The target is a small bacterial protein with a UPF0033 domain. The site in question spans two helical stretches and a loop, and the binder is a nanobody.

Target sequence: MVNLIVDAKGLACPLPIVKAKKGIDSLEAGQIMEVLTTDKGSMKDFQAWVHQTKHELIEAKEDQGVFTFTVKKRS

Starting nanobody: QVQLVESGGGLVQAGGSLRLSCAASGFTIRGSISAWYRQAPGKEREWVAAIIEIIGAIKYADSVKGRFTISRDNAKNTVYLQMNSLKPEDTAVYYCYVYDDDDYWGQGTQVTVSA

The target's loop contributes A12, C13 and P14. One helical stretch offers the hydrophobic L15, I17 and V18, followed by the positive K21 and K22, while the other brings K44, D45, A48, W49 and Q52. At the start, the binder's CDR1 and CDR2 gather around P14, CDR2 reaches over to W49, and the CDR3 aspartates D101 and D103 pair with K21 and K22.

All structures and binding outcomes here come from computation, not measurement. Each mutant is compared with the reference, the best design so far, and every change is in the binder. Numbering runs sequentially along each chain rather than following an antibody scheme.

## Mutant 1: I33T and K59R

Together, I33T and K59R are expected to improve binding. In CDR2, R59 keeps lysine's contact with target C13 and its salt bridge to D45, and also lies against K44 despite their shared charge. In CDR1, the smaller T33 holds on to target P14 but lets go of V18.

Elsewhere, binder Y37 gains a hydrogen bond to the C13 backbone and binder I54 meets I17 and V18, while Y99 and D101 lose target K21. Arginine's broad, flat tip may suit the surface around D45, though either change could be responsible. This mutant becomes the reference.

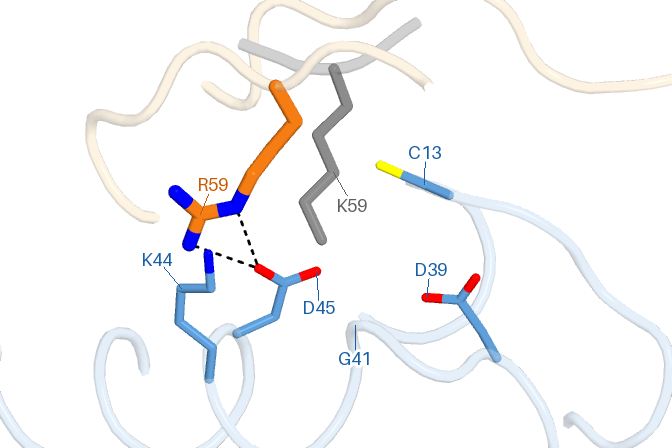
K59R, with the old side chain in gray, the new one in orange, and target residues including C13, K44 and D45 in blue. Dashes in these pictures mark polar contacts in a single prediction; the text counts only contacts that most of the models share.

## Mutant 2: I52W and D103W

In silico, I52W with D103W should lower affinity sharply. In the reference, I52 of CDR2 rests against target C13 and P14, and D103 of CDR3 pairs with K22. The mutant cannot be placed reliably, so its contacts are unknown. Tryptophan may be too bulky beside the loop, and it cannot replace a salt bridge. Neither change is kept.

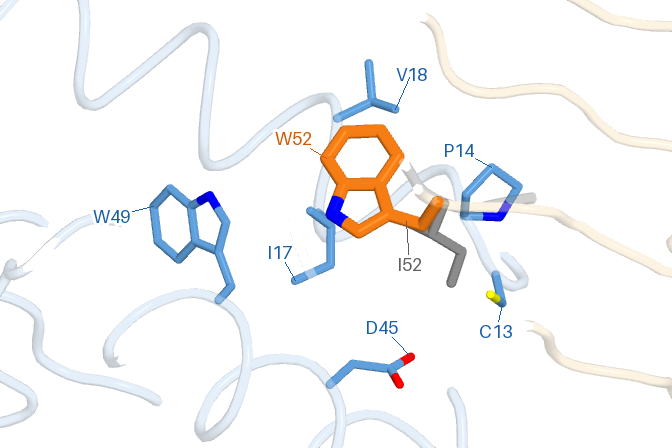
I52W among target residues C13, P14, I17, V18 and W49.

## Mutant 3: I55Y and Y97I

Flagging I55Y with Y97I: the prediction is much looser binding than the reference. In CDR2, I55 touches target I17, D45, A48 and W49. Tyrosine gives up I17, reaches Q52 and forms a hydrogen bond to the D45 backbone. In CDR3, isoleucine loses the hold Y97 has on target P14 and L15.

Binder Y37 and I52 also lose contacts with the loop. A few new contacts appear elsewhere, but the disturbed grip on the loop plausibly outweighs them. The reference stays.

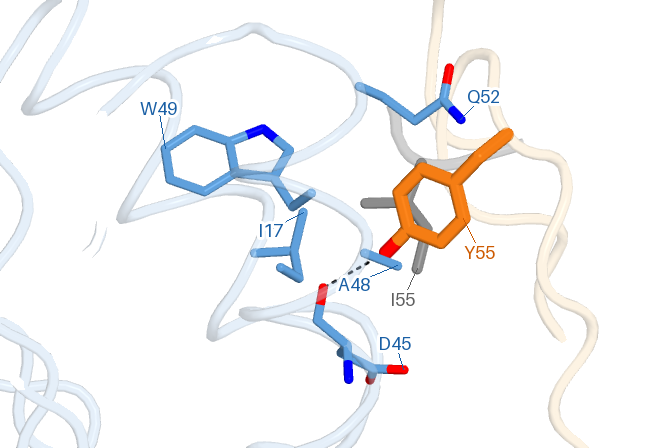
I55Y beside target I17, D45, A48, W49 and Q52.

## Mutant 4: Y99H and D103S

The CDR3 changes Y99H and D103S are expected to weaken binding greatly. Histidine still meets target V18 and K22, but serine drops the salt bridge to K22, and binder I54 slips off V18. Both the missing charge pair and the smaller, more polar ring could contribute. The pair is set aside.

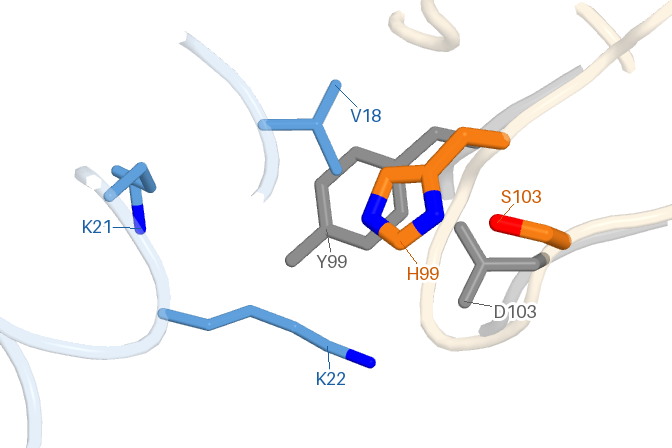
Y99H and D103S with target V18, K21 and K22.

## Mutant 5: R30E, E53V and R59K

In silico, R30E, E53V and R59K should lower affinity for the target. Positions 30 in CDR1 and 53 in CDR2 make no lasting contact before or after. Lysine at 59 preserves the salt bridge to target D45 but loses arginine's contacts with C13 and K44. That is the visible suspect, although the other changes could act through charge or loop shape. None is carried forward.

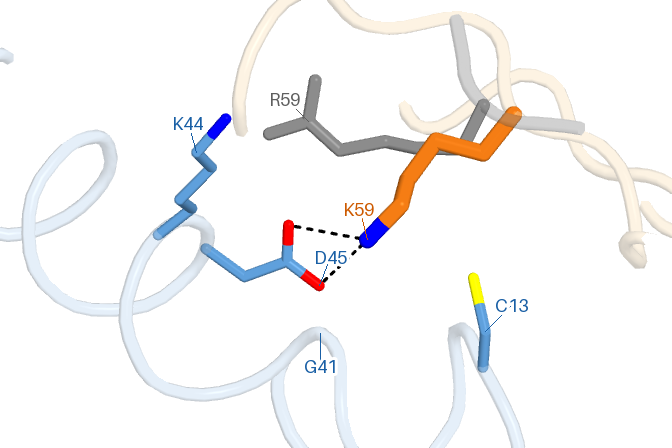
R59K near target C13, G41, K44 and D45.

## Mutant 6: A35M, I54T and I55K

A35M, I54T and I55K are flagged as probably binding far more loosely than the reference, and no dependable model of the complex emerges. All three original residues make nonpolar contacts: A35 of CDR1 with target P14, I54 with I17, V18 and K21, and I55 with the patch around W49. Methionine may crowd the proline, while threonine and lysine put polar groups where burial is likely costly. The reference is unchanged.

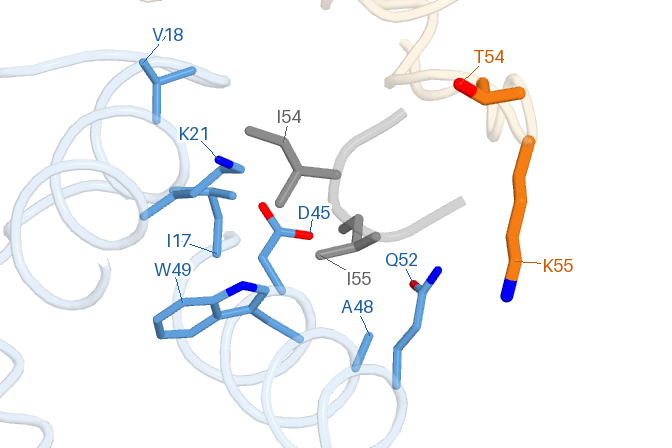
I55K and I54T, laid onto the reference's pose, with target residues including I17, V18, D45 and W49.

## Mutant 7: A50G, I55V and Y97R

A50G, I55V and Y97R are expected to weaken binding severely. In the reference, A50 of CDR2 just grazes target C13 and P14, I55 covers the W49 patch, and Y97 lies on P14 and L15. The mutant's position is too uncertain to read contacts from. Two changes trim nonpolar surface and the third brings a charge to a hydrophobic spot, so any of them might hurt. All are dropped.

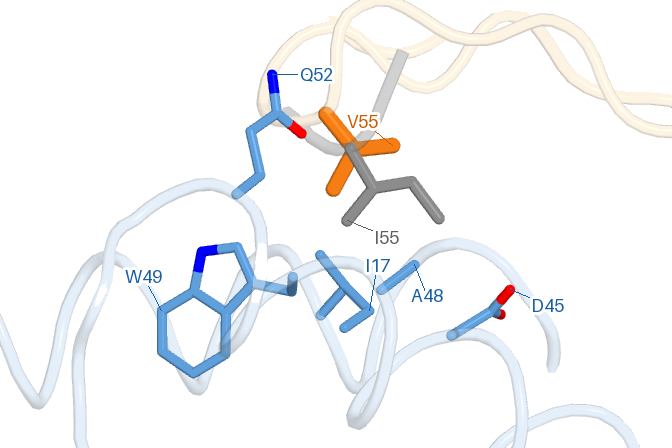
I55V with target I17, D45, A48, W49 and Q52.

## Mutant 8: E53V and R59K

In silico, E53V with R59K should reduce affinity. This is mutant 5 without R30E, so that change is not needed for the setback. Again position 53 stays clear of the target, and K59 keeps the D45 salt bridge while losing C13 and K44. Arginine seems to offer more than charge, though an effect of E53V cannot be excluded. The reference holds.

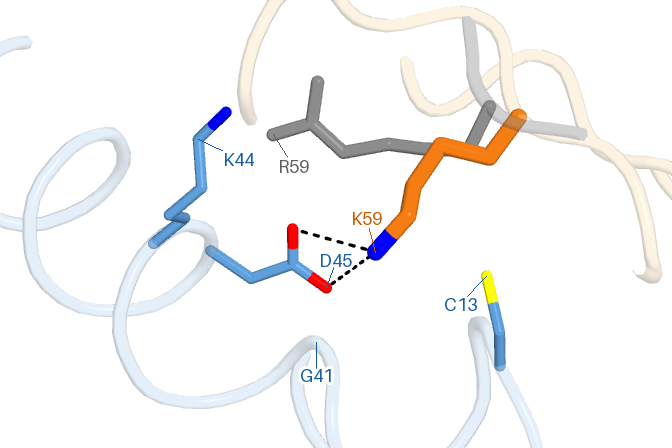
R59K alongside target C13, G41, K44 and D45.

## Mutant 9: T33I, R59K and D100S

Flagging T33I, R59K and D100S: predicted to be looser than the reference. This amounts to the starting design plus D100S, at a CDR3 position with no stable contact either way. I33 regains target V18, but K59 loses K44, binder I52 leaves C13, and binder I54 leaves I17 and V18. Undoing mutant 1 is the likely cost, and the changes are not kept.

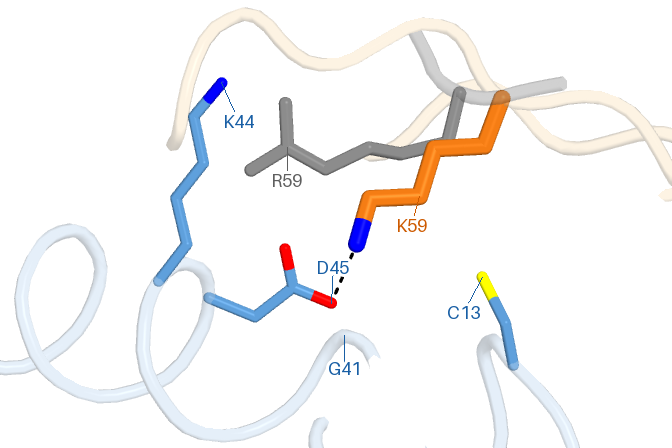
R59K and the target's C13, G41, K44 and D45.

## Mutant 10: G31D, T33I and R59K

G31D, T33I and R59K are expected to weaken binding. The same two reversions now accompany a CDR1 change that makes no lasting contact. The starting pattern returns, with binder I33 on V18, I54 on Q52, and Y99 and D101 on K21. Gone are the Y37 hydrogen bond, the contact with target K44, and the hold of I54 on I17 and V18. Recovering the K21 salt bridge apparently does not make up for these, so T33 and R59 stay.

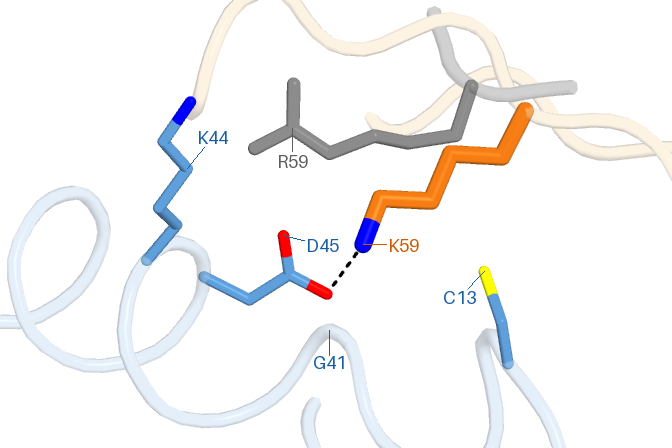
R59K shown with target C13, G41, K44 and D45.

## Mutant 11: I54M and G56L

In silico, the CDR2 changes I54M and G56L should raise affinity for the target. M54 covers the same target residues as isoleucine: I17, V18 and K21. L56 settles against Q52, which glycine only brushes, and binder Y99 regains K21. Flexible methionine may fit the helix more closely, and leucine adds contact surface, but their shares cannot be separated. This is the new reference.

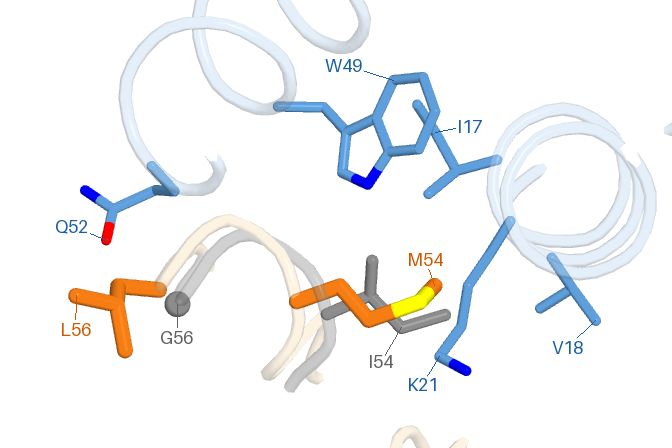
I54M and G56L with target I17, V18, K21, W49 and Q52.

## Mutant 12: I55F and D102S

I55F with D102S is flagged as probably indistinguishable from the reference in predicted binding. F55 keeps isoleucine's contacts with target D45, A48 and W49 and adds I17 and Q52. Position 102 in CDR3 remains out of steady contact. Meanwhile binder I52 loses C13, L56 loses Q52 and Y99 loses K21, so gains and losses may cancel. The reference stays as it is.

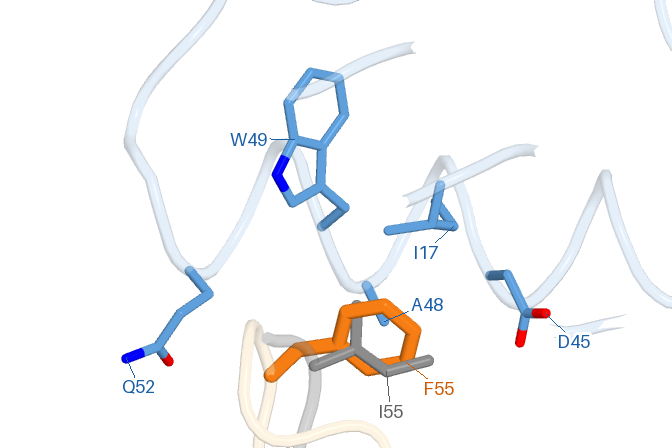
I55F next to target I17, D45, A48, W49 and Q52.

## Mutant 13: G31D, I55F and D100S

G31D, I55F and D100S are expected to improve binding. F55 makes the same contacts as in mutant 12, with the same losses elsewhere, but now the binder's framework residue W105 reaches target L15. Neither position 31 nor 100 engages the target, before or after. The L15 contact may help, though the contacts do not show why this combination produces it. All three changes enter the reference.

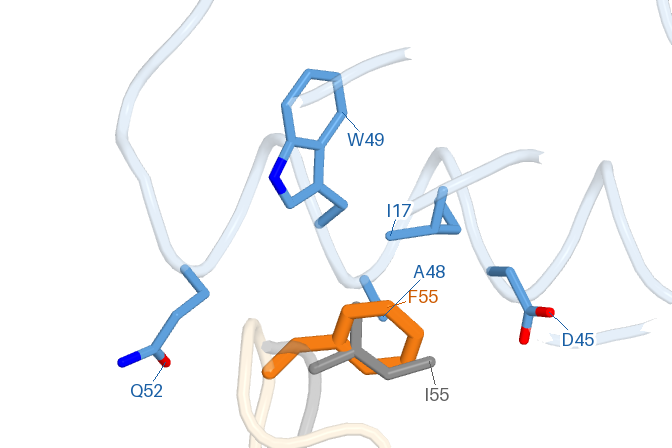
I55F among the target's I17, D45, A48, W49 and Q52.

## Mutant 14: M54V and Y99Q

In silico, M54V with Y99Q should lower affinity substantially. The shorter valine keeps target K21 and picks up W49, but abandons I17 and V18. Glutamine at 99 still touches V18 and loses K22. Both changes thin the cover over the same helix, which probably explains the drop. Neither is kept.

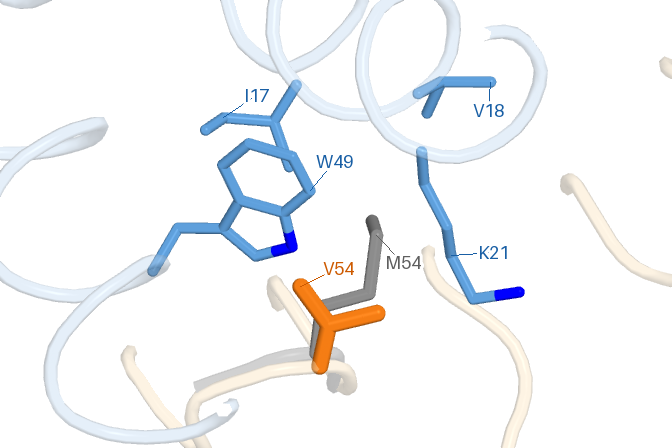
M54V with target I17, V18, K21 and W49.

## Mutant 15: F55I and R59G

Flagging F55I with R59G: modelled as much looser than the reference. I55 gives up target I17 and Q52, and glycine loses everything R59 provides, including the D45 salt bridge. Binder I52 and L56 recover contacts, while A50 leaves P14 and W105 leaves L15. Since isoleucine at 55 serves well in earlier references, R59G is the likelier cause. The reference is retained.

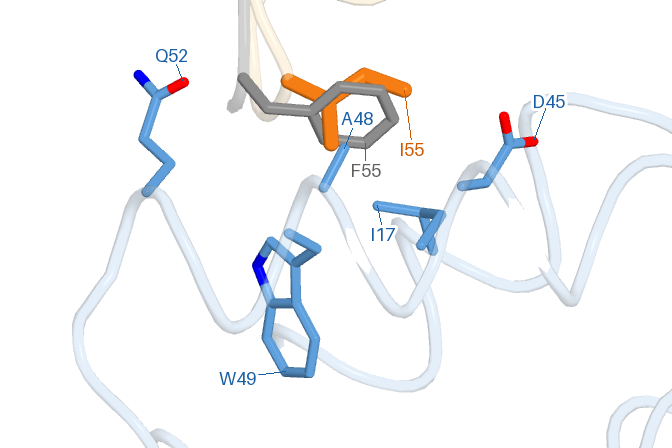
F55I beside target I17, D45, A48, W49 and Q52.

## Mutant 16: F55Y and R59F

F55Y and R59F are expected to weaken binding drastically, and the mutant finds no convincing placement. Phenylalanine at 59 cannot reproduce arginine's salt bridge with target D45. Tyrosine adds a hydroxyl to a ring that sits against I17, A48 and W49, where it may fit poorly. Neither change is adopted.

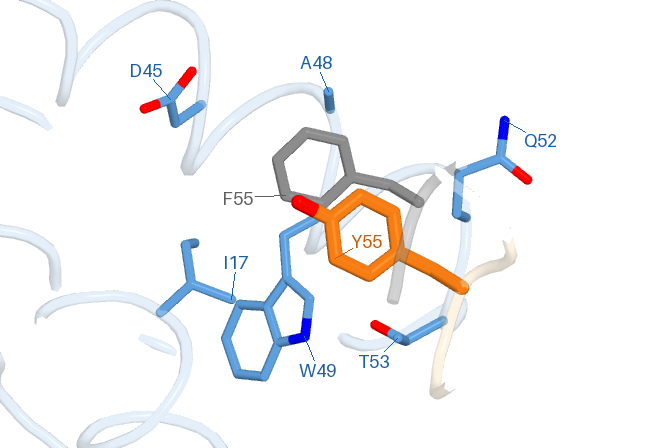
F55Y with target I17, D45, A48, W49, Q52 and T53.

## The final design

The best design is mutant 13, which carries G31D, I33T, I54M, I55F, G56L, K59R and D100S. It is predicted to bind far better than the start, with a confidently modelled interface.

Final sequence: QVQLVESGGGLVQAGGSLRLSCAASGFTIRDSTSAWYRQAPGKEREWVAAIIEMFLAIRYADSVKGRFTISRDNAKNTVYLQMNSLKPEDTAVYYCYVYSDDDYWGQGTQVTVSA

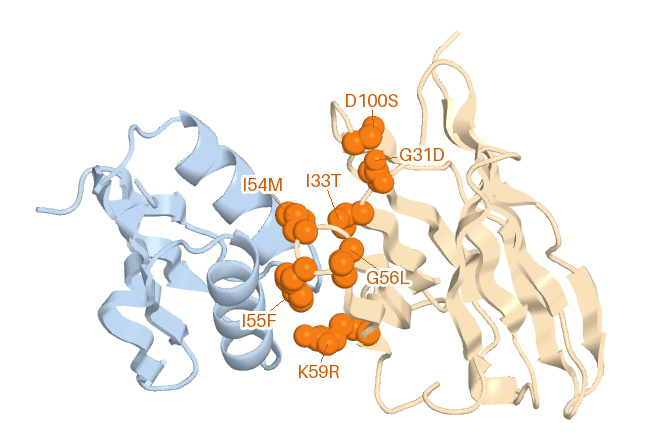
The final complex, with the target in pale blue, the binder in pale orange, and side chains that differ from the start as orange spheres.

## What this target wants

The predictions favor a close fit around the target's loop. Binder T33, A35, A50 and I52 surround P14 with small to medium side chains, while framework Y37 and W47 hold C13. Along the helices they favor generous nonpolar side chains: methionine at 54 over I17 and V18, phenylalanine or isoleucine at 55 against A48 and W49, Y97 and W105 on L15, and Y99 across V18 and K22. Two charge pairs complete the interface, binder R59 with D45 and binder D103 with K22, and designs with arginine at 59 fare better than those with lysine.

The predictions disfavor designs that add bulk beside P14, put short or polar side chains at 54 and 55, replace the tyrosines at 97 and 99, or remove either salt bridge. Every mutant combines changes, so each of these preferences is an inference from the overall pattern.